# Nanobody mutations against a DUF6894 domain-containing protein

Target, a DUF6894 domain-containing protein from Methylobacteriaceae: MPRYFFDTHDGEFHRDDEGSEQADFEAARKEAMIFLPEVARWEIPKDGDHRSFSVFVRDESGAIVYTGTLTYSGLRLTSAG

Starting nanobody (VHH): QVQLVESGGGMVQPGGSLRLSCAASGFTSNIAFMSWVRRAPGKGPEWVSTINQARGKTYYADSVKGRFTISRDNAKNTLYLQMNSLKPEDTALYYCARYGVGPYDGDARDYWGQGTQVTVSS

This is the structural model for those sequences.
């Protein structure tokens, strides 16, 4: 099975030096797509109204073959306008 | 096909310790969130702990905080739950799960193992 590497950013960058075997590119893409809402679920309530989470999928050649970003922006609204 | 196999359960007295293991096969992920869930007799599933494997960040239910420690050995593709200061209320069938299990509900039933029984009694 091909090996993919998932570098992540949740306020701090983390390089994935170990990688993991995935059936194909689509499996690696889905893993990245699942990671983003999962990290957001745990981290957004801790740190205010502005958060950004990214994942960079690298293949065995070192090339980035997929990237995803999830951004949260909240704003308190007042009736005084 | 992903398979999760829990082990390490047993009978212990109150105040005792156990270490549960969850071996994953068929597929591994260094960034997946992994969780422990328990089911006491006659009750629904209760989330116990979760680890963000990418960063090693850990999360615990209030009922086990300070007594249980979740960890992962990436080389062995194995998830652990160290359980200390065990109480009769900790008696349950313990499962490991990949993704989607926490205080906000999960539906990842296809990712649960067979479970390992923990019994805490005098």
């Amino acid at each position: 099975m091909p090996r993919y590497f998932f570098d992540t950013h949740d306020g701090e960058f983390h390089r994935d030096d170990e990688g993991s075997e995935q059936a194909d590119f689509e499996a690696a893409r889905k893993e990245a797509m699942i990671f983003l809402p999962e990290v957001a679920r745990w981290e957004i309530p801790k740190d205010g109204d502005h958060r950004s989470f990214s994942v960079f999928v690298r293949d065995e050649s070192g090339a980035i073959v997929y990237t995803g970003t999830l951004t949260y922006s909240g704003l308190r609204l007042t009736s005084a306008g | 096909q992903v398979q999760l196999v829990e082990s390490g359960g047993g009978m212990v007295q109150p105040g005792g310790s156990l270490r549960l293991s969850c071996a994953a096969s068929g597929f591994t992920s260094n960034i997946a969130f992994m969780s422990w869930v328990r089911r006491a007799p006659g009750k629904g599933p209760e989330w116990v702990s979760t680890i963000n494997q990418a960063r090693g960040k850990t999360y615990y239910a209030d009922s086990v905080k300070g007594r249980f420690t979740i960890s992962r050995d990436n080389a062995k593709n194995t998830l652990y739950l160290q359980m200390n200061s065990l109480k009769p209320e900790d008696t349950a069938l313990y499962y490991c799960a990949r993704y989607g299990v926490g205080p906000y509900d999960g539906d990842a039933r296809d990712y649960w193992g067979q479970g390992t029984q923990v019994t805490v009694s005098s």

The site on the target combines a helical face, where I34, F35, V39 and W42 lie among the acidic E31, E38 and E43, with strand residues F6 and T8 and a largely polar, acidic loop region from D10 to Q22.

All structures and outcomes here come from computational prediction, and none has been measured. Residues are numbered sequentially along each chain, without an antibody numbering scheme. Each round makes one mutation in the template, meaning the best nanobody so far.

## Round 1: Y104D

Y104D in CDR3 is predicted to bind better and becomes the template. Neither tyrosine nor aspartate holds a steady contact with the target. Elsewhere, binder K57 now packs against target E43, but no local contact explains the gain.

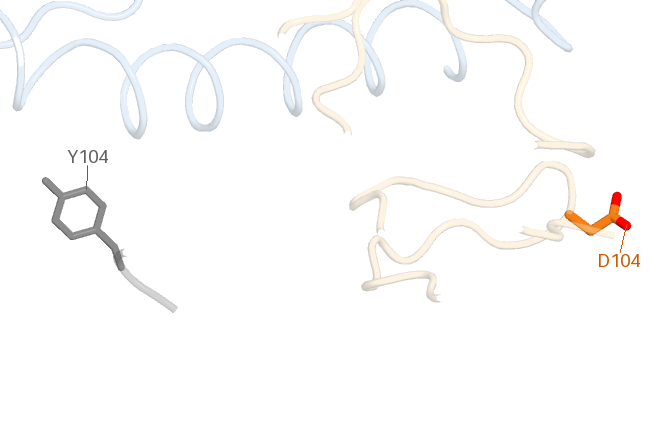
Y104D, with the old binder laid onto the new pose, the old side chain gray and the new orange; target residues, otherwise blue, are too distant to be drawn. These views use one predicted model apiece and draw its polar contacts as dashes; a bond that most other predictions lack is treated as absent in the text.

## Round 2: F33V

With F33V in CDR1, the modelled interaction gets weaker, so the template keeps phenylalanine. Its ring lies against target F35, E38, V39 and W42, whereas valine reaches only E38. Binder A54 picks up packing on target F35, which apparently cannot make up for the lost coverage of the helix.

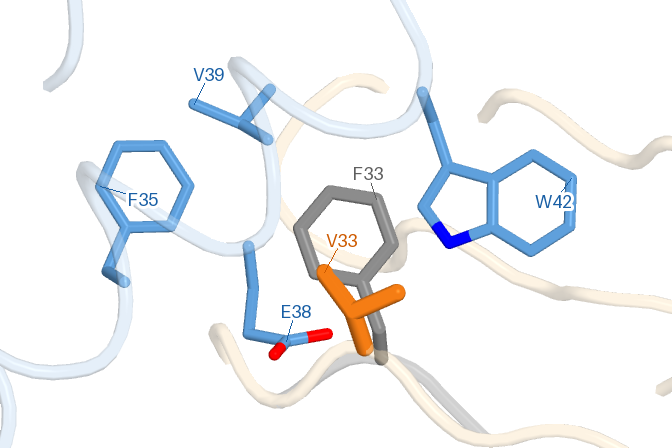
F33V with target F35, E38, V39 and W42.

## Round 3: N30S

N30S in CDR1 is predicted to be tolerated, finishing about level with the template, and is not kept. Asparagine hydrogen-bonds to target D16 and the backbone of G19. Serine keeps the D16 bond and bonds to target S20, while binder T28 loses its own backbone bond to S20. One polar arrangement seems to substitute for another.

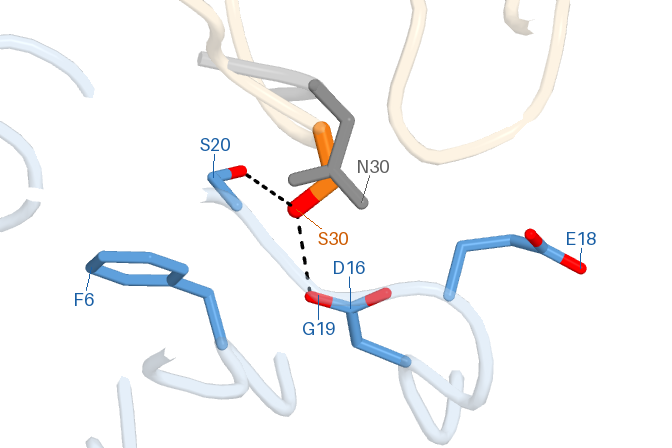
N30S with target F6, D16, E18, G19 and S20.

## Round 4: R98G

R98G in CDR3 comes out far behind in the prediction and is dropped. Arginine forms a salt bridge with target E31, and with glycine the nanobody cannot be placed reliably. Losing the charge pair is a plausible cause, though glycine may also loosen the base of the loop.

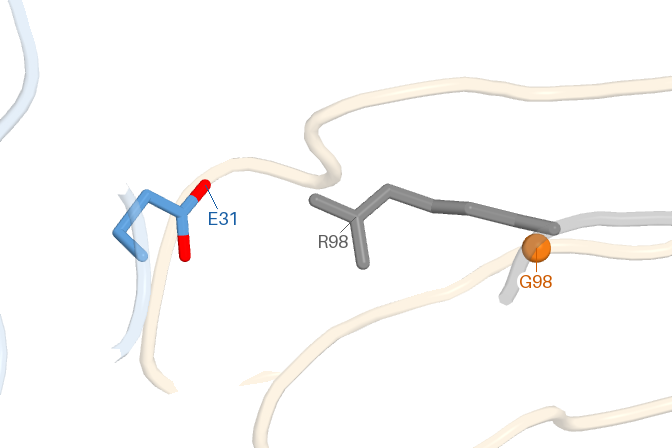
R98G with target E31.

## Round 5: F33L

The CDR1 variant F33L is less likely to bind, by the model, and the template stands. Leucine retains packing on target F35 and E38 but gives up the ring's contacts with V39 and W42. Hydrophobic character alone appears insufficient without the breadth to span this patch.

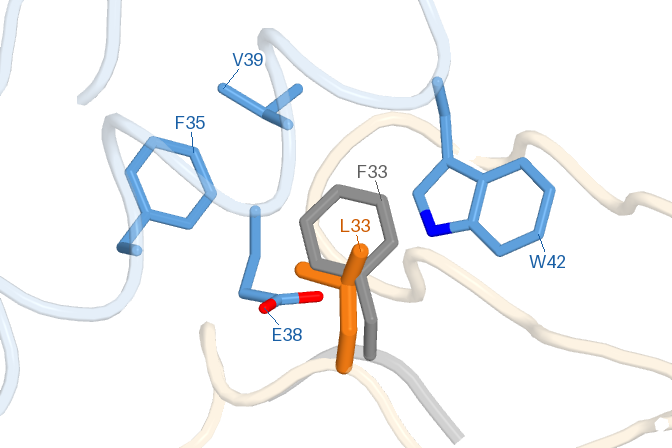
F33L beside target F35, E38, V39 and W42.

## Round 6: T50L

In CDR2, T50L is predicted to bind worse and is set aside. Both threonine and leucine pack against target W42, so the contacts do not explain the difference. The larger leucine may simply fit less comfortably beside the tryptophan.

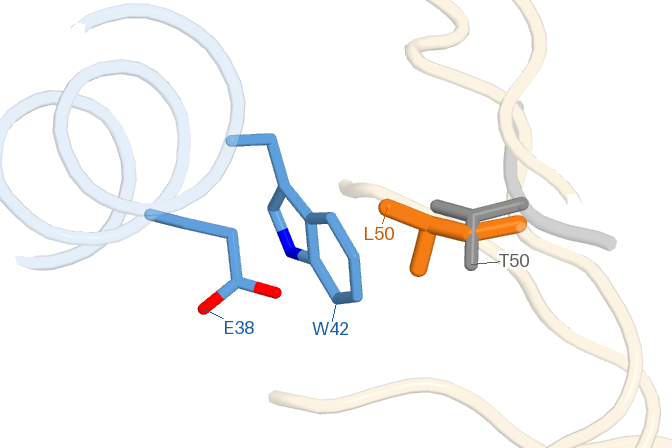
T50L with target E38 and W42.

## Round 7: F33S

F33S is predicted to be severely damaging and is not adopted. The CDR1 ring that covers target F35, E38, V39 and W42 gives way to a small polar group, and no dependable binding pose emerges. The drop is larger than with valine or leucine, perhaps because those still supply some nonpolar surface.

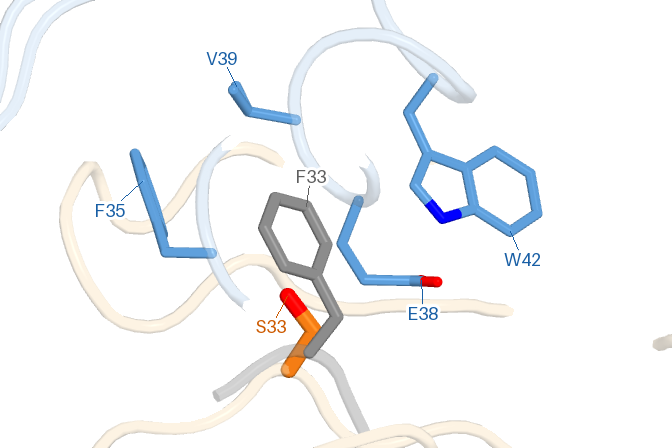
F33S laid onto the earlier design's pose, with target F35, E38, V39 and W42.

## Round 8: Y59W

The modelled interaction weakens with Y59W in CDR2, so tyrosine stays. Tyrosine rests against target W42 and K46 and hydrogen-bonds to E43. Tryptophan keeps only the W42 contact, and binder K57 also stops packing on target E43. A ring tipped with a hydroxyl seems well suited to this border between aromatic and acidic surface.

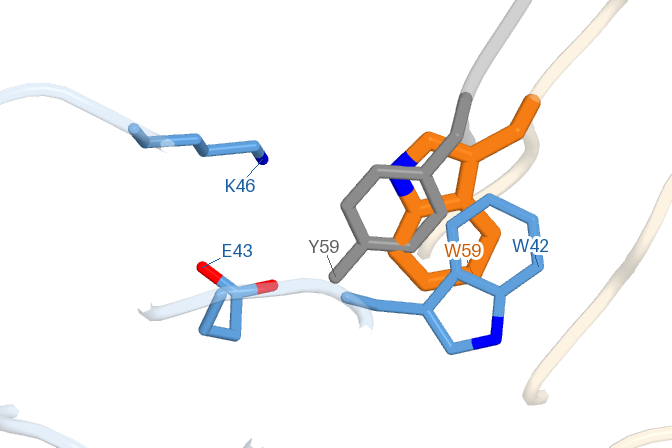
Y59W with target W42, E43 and K46.

## Round 9: Y99L

Y99L in CDR3 comes out ahead in the prediction and joins Y104D in the template. Before the mutation, tyrosine packs against target I34; afterwards, leucine only grazes target E38. No added packing accounts for the gain, although a smaller, uncharged side chain may let the loop settle more easily.

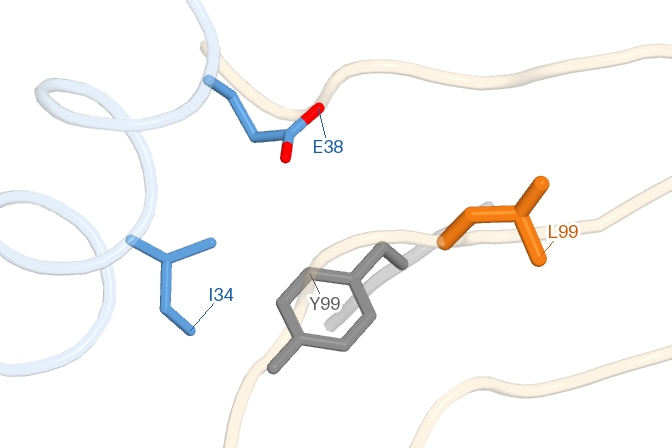
Y99L with target I34 and E38.

## Round 10: A108Y

By the model, A108Y in CDR3 makes binding less likely, and alanine is retained. Neither residue touches the target consistently, so the cause is unclear. The added bulk could affect the shape of the loop.

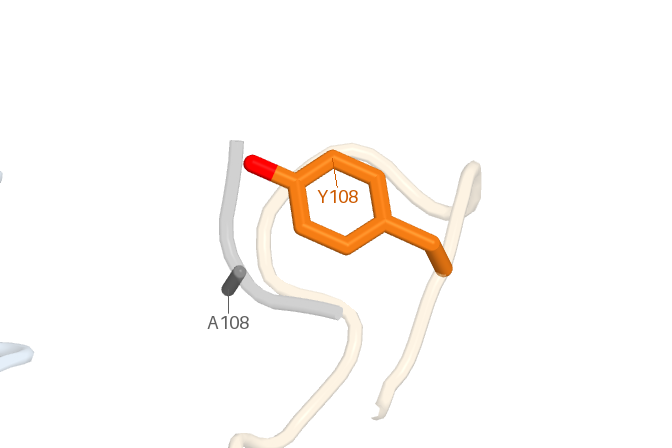
A108Y, with the old binder laid onto the new pose and no target residue near enough to draw.

## Round 11: R55T

R55T in CDR2 is predicted to be advantageous and is carried forward with Y104D and Y99L. Arginine packs against target D10 and H14 and forms salt bridges with D10 and E12. Threonine keeps just the H14 packing, while binder K57 gains a salt bridge to target D10. The shorter side chain may give the lysine room to take over that pairing.

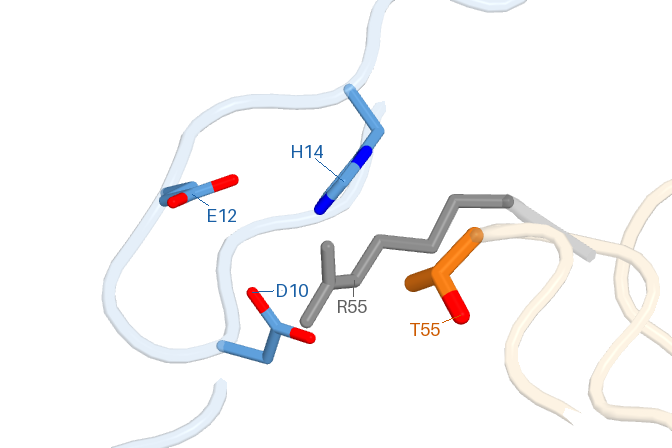
R55T with target D10, E12 and H14.

## Round 12: N52V

N52V in CDR2 is predicted to bind far worse, leaving the template unchanged. Asparagine only brushes target F35 and V39, yet the valine variant has no trustworthy pose. Such light contacts do not explain so large a loss. The amide may support the shape of CDR2 in a way that a branched, nonpolar group cannot.

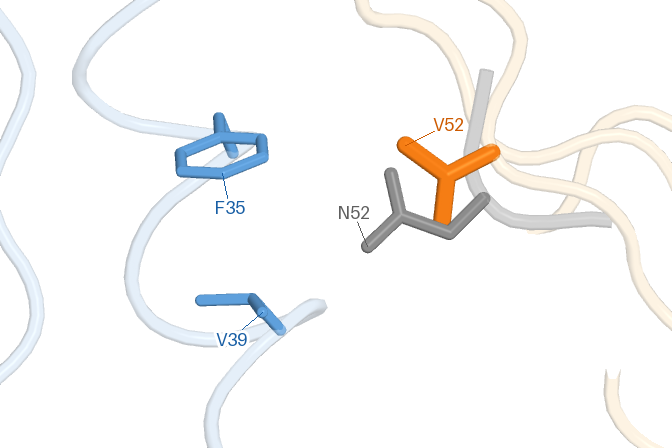
N52V with target F35 and V39.

## Round 13: L99R

L99R in CDR3 falls behind in the prediction, so leucine remains. Where leucine hardly meets target E38, arginine forms a salt bridge with it and packs against both it and I34. However, binder R98 loses its salt bridge to target E31, and binder N30 its bond to the target's G19 backbone. These losses may outweigh the gains, which also include a backbone hydrogen bond from binder G106 to target K30.

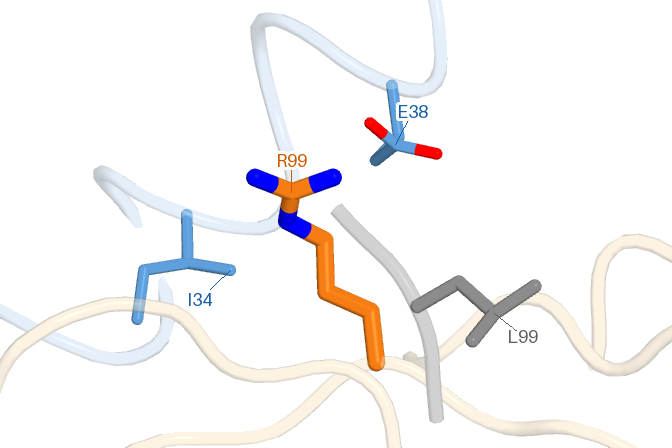
L99R with target I34 and E38.

## Round 14: F33K

With F33K in CDR1, the nanobody is far less likely to bind, by the model, and the mutation is discarded. Phenylalanine spans target F35, E38, V39 and W42, while the lysine variant yields no reliable complex. Although E38 offers an opposite charge, a flexible, charged chain is probably a poor replacement for a ring on this mostly nonpolar patch.

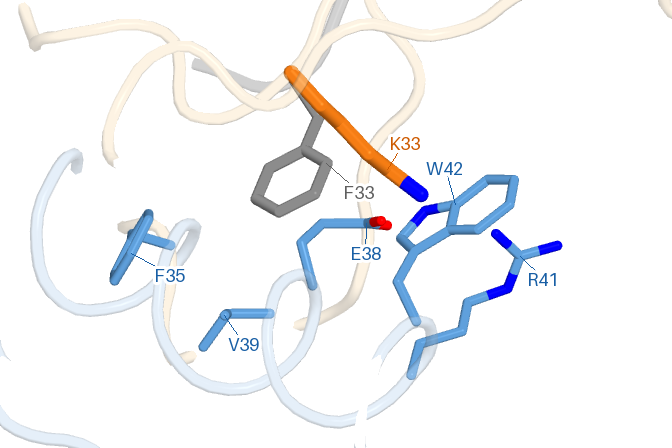
F33K laid onto the earlier design's pose, with target F35, E38, V39, R41 and W42.

## Round 15: G100E

G100E in CDR3 is predicted to be damaging, and the template keeps glycine. Glycine lightly touches target I34 and E38, and glutamate retains only the slight contact with I34. Repulsion from the acidic E38 is one possible reason, and reduced backbone freedom is another.

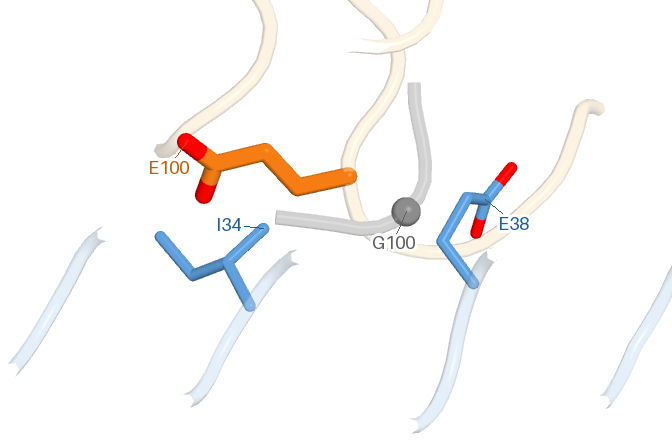
G100E with target I34 and E38.

## Round 16: N52W

The modelled interaction gets much weaker with N52W in CDR2, so asparagine is kept. Tryptophan turns glancing contacts with target F35 and V39 into packing and also reaches D10. Other contacts appear, including a salt bridge from binder R72 to target E18, while binder A54 loses its packing on target F35. Since the much smaller valine also fares badly, bulk is unlikely to be the whole reason, and the position may depend on asparagine's polarity or geometry.

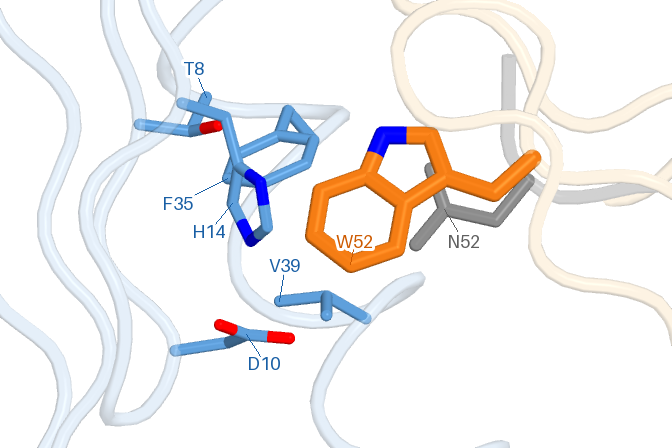
N52W with target T8, D10, H14, F35 and V39.

## The final design: R55T, Y99L and Y104D

The best design in the series is the template from round 11: QVQLVESGGGMVQPGGSLRLSCAASGFTSNIAFMSWVRRAPGKGPEWVSTINQATGKTYYADSVKGRFTISRDNAKNTLYLQMNSLKPEDTALYYCARLGVGPDDGDARDYWGQGTQVTVSS

It is predicted to bind far better than the starting nanobody, with moderate confidence in the modelled interface.

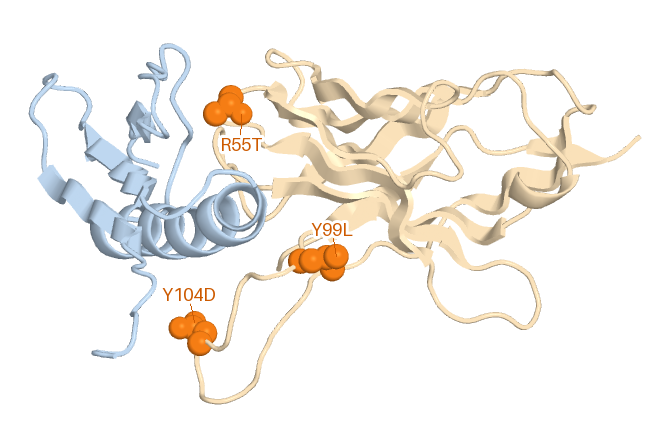
The final complex, with the target pale blue, the binder pale orange and the side chains that differ from the start as orange spheres.

## What this target wants from a binder

The predictions favor a broad aromatic side chain at binder position 33, covering target F35, E38, V39 and W42. Phenylalanine outranks every smaller or charged replacement tried. Binder W47, T50 and Y59 also gather around target W42, with threonine preferred to leucine at 50 and tyrosine to tryptophan at 59.

Around this core, the favored design meets the target's acids with basic and polar groups. Binder R98 pairs with target E31, and binder K57, which is never mutated here, with target D10 and E43. Binder position 30 hydrogen-bonds to target D16 and accepts asparagine or serine. Elsewhere in the binder, the predictions prefer N52, T55, L99, G100, D104 and A108, although these make little or no contact with the target.

The changes to avoid in the binder, by the model, are above all a small polar or charged residue at 33, the loss of R98, and a hydrophobic replacement for N52. Arginine at 99, glutamate at 100 and tyrosine at 108 are also disfavored. New contacts alone are a poor guide, since L99R and N52W both add them and both are predicted to bind worse.